Engineer: The target is a nucleotidyltransferase domain-containing protein from Chloroflexota: MLRKLIRRMAQALKPEKIILFGSYASGEPTPDSDIDLLVVMETSAPPAERYLTVSRLLRPRPFPVDIIVKTPEEIHQALSQGDFFIRELFDEGLTLYEQER

The starting nanobody, numbered sequentially, is: QVQLVESGGGLVQAGGSLRLSCAASERSRRIIAMGWFRQAPGKEREFVAAISRSGRSTDYADSVKGRFTISRDNNKNTISLQMNSLKPEDTAVYYCAARTPDSPFPPREGYPHWGQGTQVTVSS

Folding the sequences together gives this model.
Amino acid sequence: MLRKLIRRMAQALKPEKIILFGSYASGEPTPDSDIDLLVVMETSAPPAERYLTVSRLLRPRPFPVDIIVKTPEEIHQALSQGDFFIRELFDEGLTLYEQER
Amino acid sequence: QVQLVESGGGLVQAGGSLRLSCAASERSRRIIAMGWFRQAPGKEREFVAAISRSGRSTDYADSVKGRFTISRDNNKNTISLQMNSLKPEDTAVYYCAARTPDSPFPPREGYPHWGQGTQVTVSS
Repeated sequence: MLRKLIRRMAQALKPEKIILFGSYASGEPTPDSDIDLLVVMETSAPPAERYLTVSRLLRPRPFPVDIIVKTPEEIHQALSQGDFFIRELFDEGLTLYEQER
Repeated sequence: QVQLVESGGGLVQAGGSLRLSCAASERSRRIIAMGWFRQAPGKEREFVAAISRSGRSTDYADSVKGRFTISRDNNKNTISLQMNSLKPEDTAVYYCAARTPDSPFPPREGYPHWGQGTQVTVSS
């Protein structure tokens, strides 16, 4: 199920990376937990519009999933500024897709 | 909408301790971090401390390191700030704040949601 979603997203979005994070990546999920995904991709769209584009790929939604979209530059800036959310995500996350190179 | 409710403020003598708490609404699963800011009269808002949703990462302003401890309750919608060795300069209104993943601002500035605030007064 998740693997098919990742393939569909990779084809449609051409992302640099897709990373699983949050409770499912850390091994502490609860019954109410969503699967948390970070999609790293180039985009000029503002954050609110990014989610709408990705959400259309989730129809029908196969399972409870939450998507965050960030550009490679946004990731770089966050890490340089000591952003613990992004740092924790990369330290504890599982890369599910990575573009070659 | 995220709703944040603070408690635990009060008056304390220098060297004393207080514990602040903040609860977030159940519609807060988009919250990736919670934290505390403070504002003294006539001054700009100042970052105090923050904790990640998981509870494993923390960030502290230099002025409070070693004296304040932020923690997350077993109920992941609640955070606490243990304030020890309080000084008169810690006197301020303390605000609970929540960070969401779509904020474009730097980590300490990306908190769009705020509680009503609770007064902490430290007498000399």

Analyst: All structures and binding outcomes here are computed rather than measured.

Engineer: Is R56Q+P107Y in the binder good or bad for binding?

Analyst: Very bad, by prediction. In CDR2, R56 forms a salt bridge with target E92, while P107 in CDR3 rests against target Q81 and D83. The variant has no reliable pose, so the lost charge and the added bulk are both only suspects.

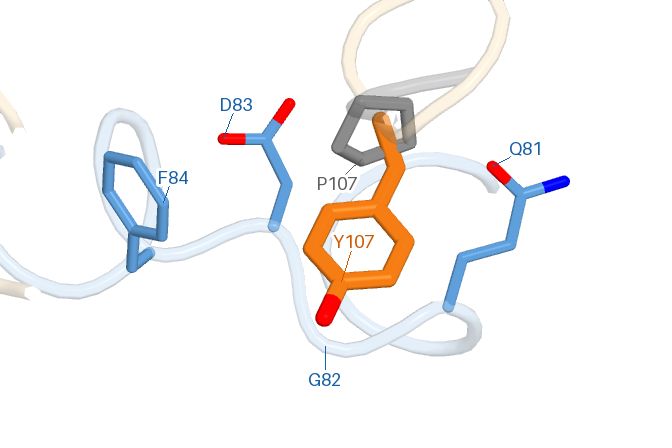
P107Y is shown near target Q81, D83 and F84, with the old side chain gray, the new one orange and target residues blue. Dashes in these pictures mark polar contacts in a single prediction; the text goes by what most predictions agree on, which may be fewer bonds.

Engineer: Would S28T+P104G+P107G outcompete the starting design?

Analyst: Yes, plausibly it would, and it becomes the running best. Position 28 in CDR1 has no stable contact either way, G104 grazes target P47, and G107 gives up the proline's packing. Binder S57 gains packing against target E88. Removing two prolines may let CDR3 settle more comfortably.

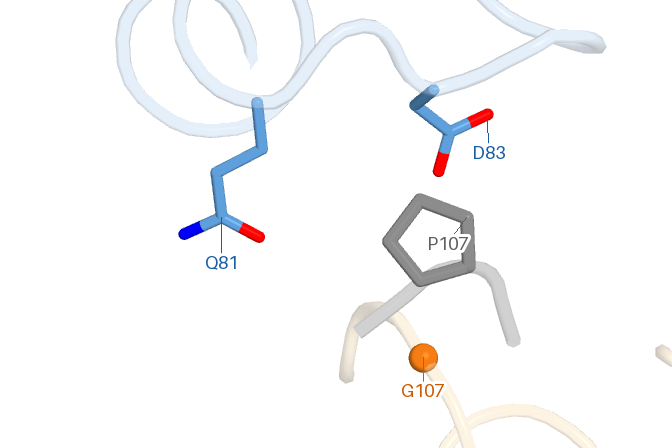
P107G is shown beside target Q81 and D83.

Engineer: Would P101K+G104W likely compromise the binder's hold?

Analyst: Yes, the predicted hold weakens. In CDR3, K101 keeps the proline's contact with target I68 and adds salt bridges to target D36 and D66. W104 reaches target residues including L38, I75 and F85, far beyond what glycine touches. These richer contacts don't explain the loss.

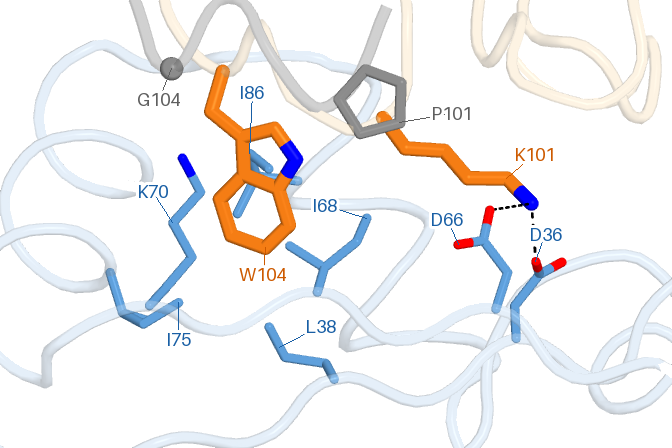
G104W and P101K are shown among target D36, L38, D66, I68 and I75, with the old binder laid onto the new pose.

Engineer: Good or bad for binding: D102F+F105Y+P106N?

Analyst: Bad, in the prediction. Within CDR3, position 102 trades target A48 for Y51, Y105 gains only glancing contact with target K70 and Q77, and N106 brushes target Q81 but no longer D83. The new side chains seem to gain little.

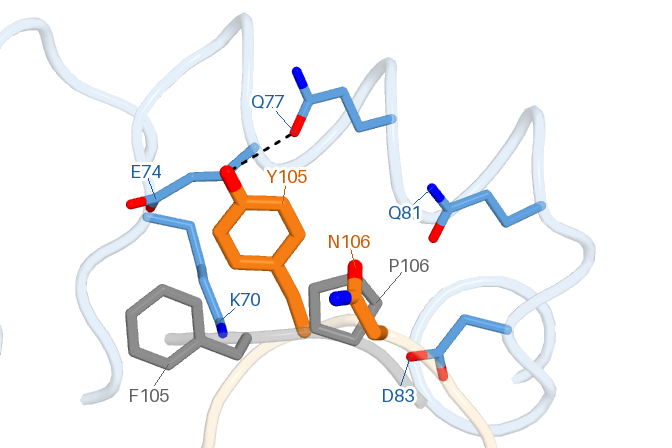
P106N and F105Y are shown near target K70, Q77, Q81 and D83.

Engineer: Would A50P+D102L outcompete the running best?

Analyst: No, it is expected to lose heavily, with no dependable pose. A50 in CDR2 lies against target F84, and D102 against target A48. Proline might distort the backbone beside that aromatic ring, though the leucine could also contribute.

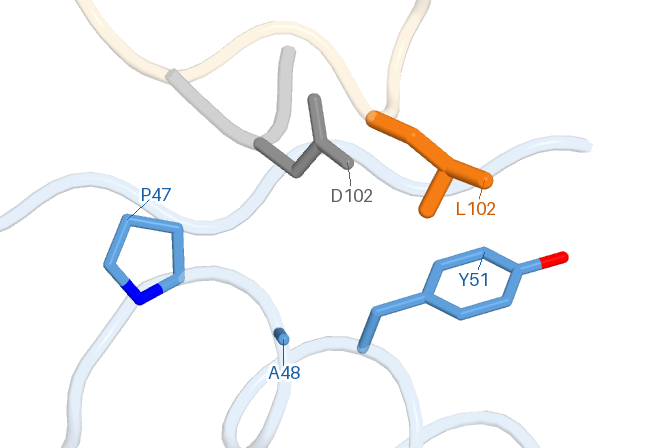
D102L is shown near target P47, A48 and Y51.

Engineer: Would S52G+R99G loosen the hold?

Analyst: Yes, probably severely. S52 in CDR2 touches target F84 and hydrogen-bonds to target E88, while R99 in CDR3 pairs with target D83. Glycine removes both side chains, which may be why no convincing complex emerges.

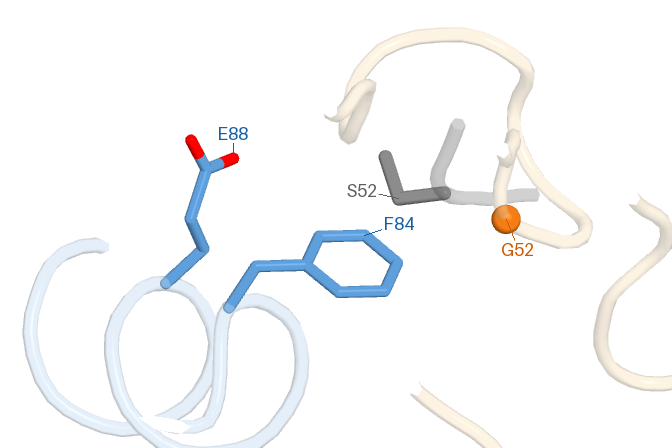
S52G is shown beside target F84 and E88.

Engineer: Is I32V+S52T good or bad for binding?

Analyst: Good, as modelled, and both changes carry forward. V32 in CDR1 keeps the isoleucine's contact with target F85. T52 retains the serine's contacts and adds packing against target E88, although binder S57 loses target F84. Threonine plausibly fills more space while preserving the hydroxyl, but neither change is tested alone.

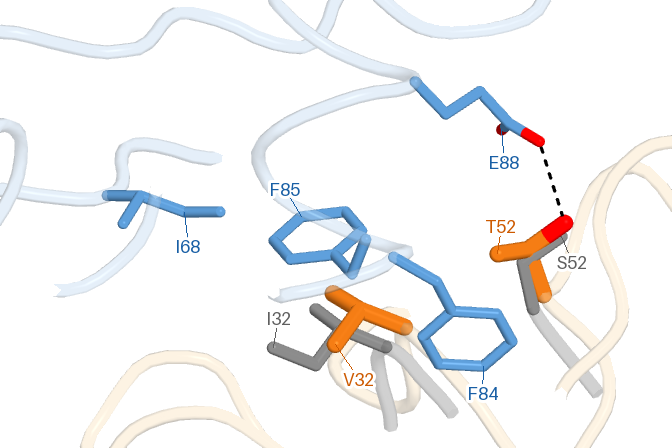
S52T and I32V are shown with target I68, F84, F85 and E88.

Engineer: Would S54L+D59Y beat the running best to the target?

Analyst: No, it would plausibly lose by a wide margin. In CDR2, S54 hydrogen-bonds to target E88 and D59 lies against target F84. The variant cannot be placed reliably. Leucine cannot make that side-chain bond, and tyrosine may crowd the ring.

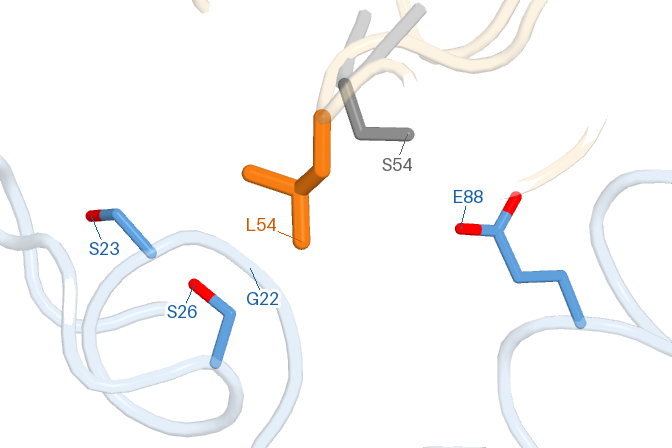
S54L is shown near target G22, S23, S26 and E88.

Engineer: Would A50I+S57F compromise the hold?

Analyst: Yes, the predicted loss is large, and the pose is uncertain. A50 meets target F84, and S57 in CDR2 hydrogen-bonds to target E88. Bulky hydrophobic replacements may overfill this region while removing a hydroxyl suited to the carboxylate.

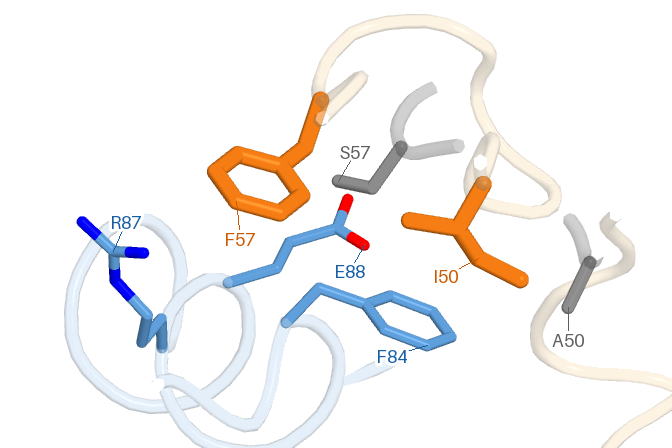
S57F and A50I are shown beside target F84, R87 and E88.

Engineer: Good or bad: T52Q+R99I+D102L?

Analyst: Very bad for predicted binding, with no trustworthy pose. D102 only skims target P47 and A48, but T52 engages target F84 and E88, and R99 engages target D83 and F85. Glutamine may be too long, and isoleucine cannot form the salt bridge.

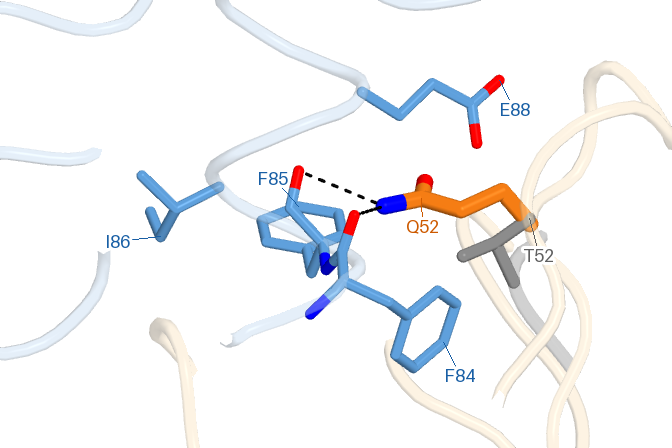
T52Q is shown with target F84, F85, I86 and E88.

Engineer: Would R53N+R99I outcompete the running best?

Analyst: No, it is expected to fall far behind. R53 in CDR2 forms a salt bridge with target D36, as R99 does with target D83. Removing both charges leaves no clear pose, suggesting that these acids need positive partners.

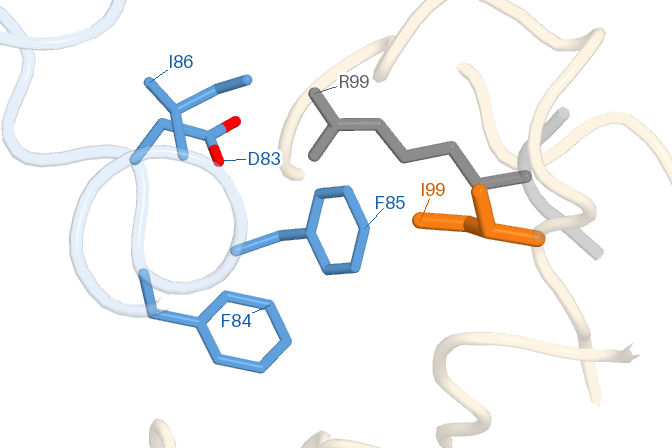
R99I is shown near target D83, F84, F85 and I86.

Engineer: Would I51M+Y111L weaken the hold?

Analyst: Yes, greatly, in the prediction. Position 51 in CDR2 grazes target F84 either way, while L111 in CDR3 loses the tyrosine's light touch on it. Binder F105 gains target E74 and A78, and binder P106 loses the latter. CDR3 may shift, but these contacts hardly explain so large a drop.

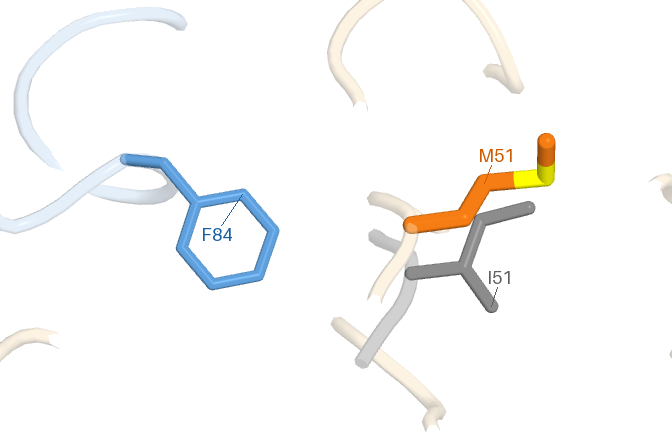
I51M is shown beside target F84.

Engineer: Is D102W+P106H good or bad for binding?

Analyst: Bad, as computed. D102 skims target P47 and A48, and the much larger tryptophan skims only the first. H106 trades the proline's packing on target A78 for a faint touch on target D83, which may account for the cost.

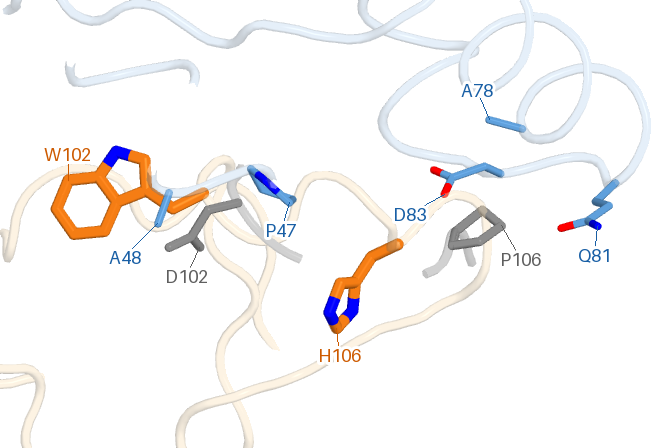
P106H and D102W are shown near target P47, A48, A78 and D83.

Engineer: Would P101A+P112D outcompete the running best?

Analyst: Yes, plausibly it would, and both CDR3 changes are kept. A101 still rests on target I68 but loses the backbone hydrogen bond to target K70. Position 112 has no lasting contact before or after, so the contacts leave the gain unexplained.

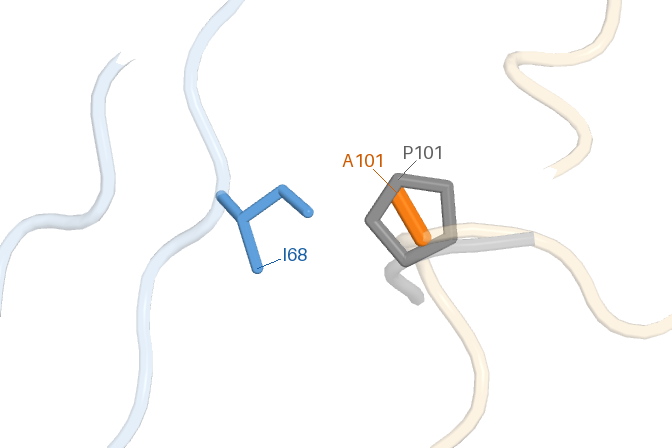
P101A is shown beside target I68.

Engineer: Would A33S+S57E+A101I compromise the hold?

Analyst: Yes, a large loss is predicted. Position 33 in CDR1 stays against target F84. E57 gains a salt bridge to target R87, but loses the hydrogen bonds to target E88 and approaches the like charge of target D91. I101 spreads from target I68 onto F21 and D66, while binder R30 and S103 lose hydrogen bonds to target I67 and K70, respectively. Repulsion and displacement may outweigh the additions.

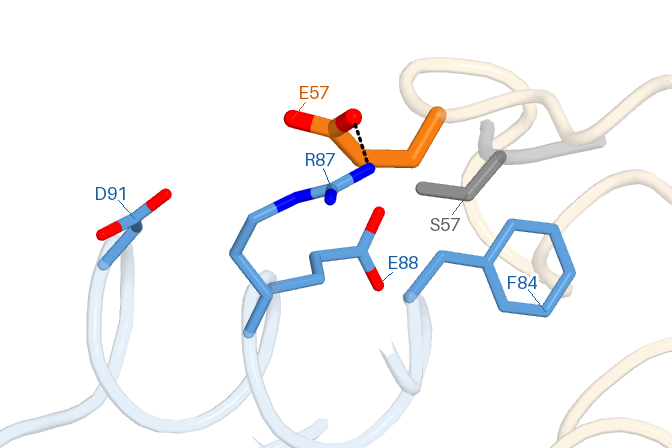
S57E is shown with target F84, R87, E88 and D91.

Engineer: Good or bad for binding: R30H+G107R?

Analyst: Bad, by prediction. R30 in CDR1 lies on target Y51, pairs with target D66 and bonds to the backbone of target I67. Histidine keeps none of this. Binder R29 takes over the salt bridge, but sits near the positive target R61. R107 merely brushes target Q81, losing the glycine's backbone bond to target D83, and binder P106 leaves target A78. Either change could be responsible.

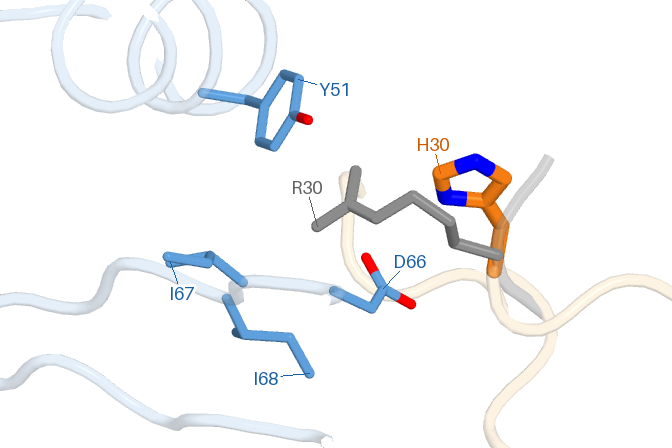
R30H is shown near target Y51, D66, I67 and I68.

Engineer: Would D59N+A101T+Y111L outcompete the running best?

Analyst: No, it is expected to lose badly. N59 and T101 keep their contacts with target F84 and I68, respectively, while L111 no longer grazes the former. Binder R30 and G107 lose hydrogen bonds, P106 loses its packing, and R99 nears the like charge of target K70. This suggests a wider disturbance of the loops.

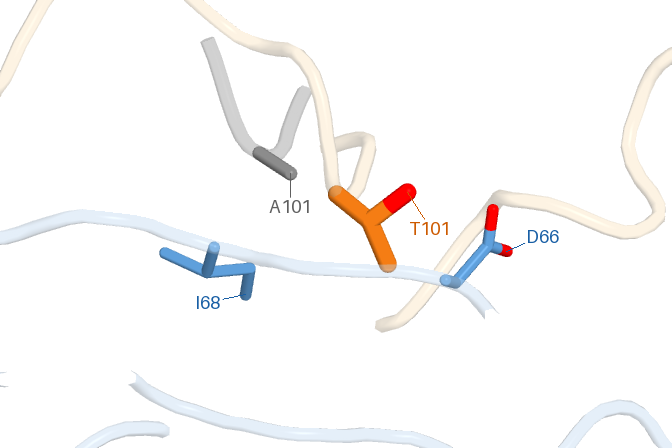
A101T is shown beside target D66 and I68.

Engineer: Which design comes out best overall?

Analyst: The one carrying S28T+I32V+S52T+P101A+P104G+P107G+P112D. Its interface is modelled with confidence, and its predicted binding is far better than the starting design's. Its sequence is: QVQLVESGGGLVQAGGSLRLSCAASERTRRIVAMGWFRQAPGKEREFVAAITRSGRSTDYADSVKGRFTISRDNNKNTISLQMNSLKPEDTAVYYCAARTADSGFPGREGYDHWGQGTQVTVSS

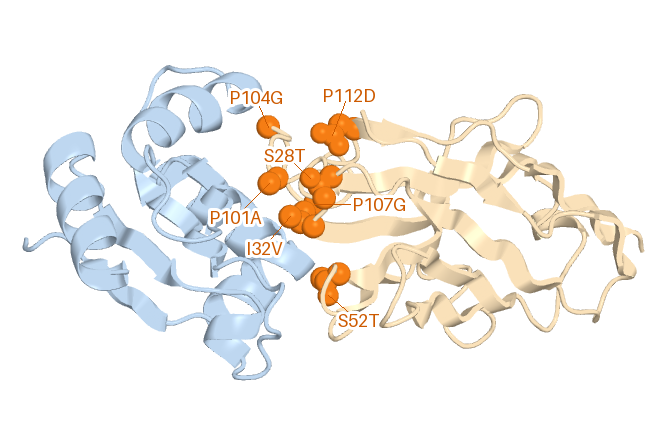
The whole final complex is shown with the target pale blue, the binder pale orange and side chains that differ from the start as orange spheres.

Engineer: What does this target want from a binder?

Analyst: The predictions favor compact side chains around target F84 and F85, supplied by binder V32, A33, A50, T52 and D59, and hydroxyls at binder 52, 54 and 57 for target E88. They favor arginines at binder 30, 53, 56 and 99, facing target D66, D36, E92 and D83, respectively. In CDR3, a small A101 suits target I68 and P106 suits target A78, while S103 and G107 make backbone hydrogen bonds to target K70 and D83.

Because the changes come in groups, individual preferences remain inferences. Still, the predictions argue against removing those arginines or hydroxyls, crowding target F84, placing an acid near target D91, or swapping binder Y111 for leucine. Designs with bulkier residues at binder 101, 102, 104 or 107 also fare worse, even when they add contacts.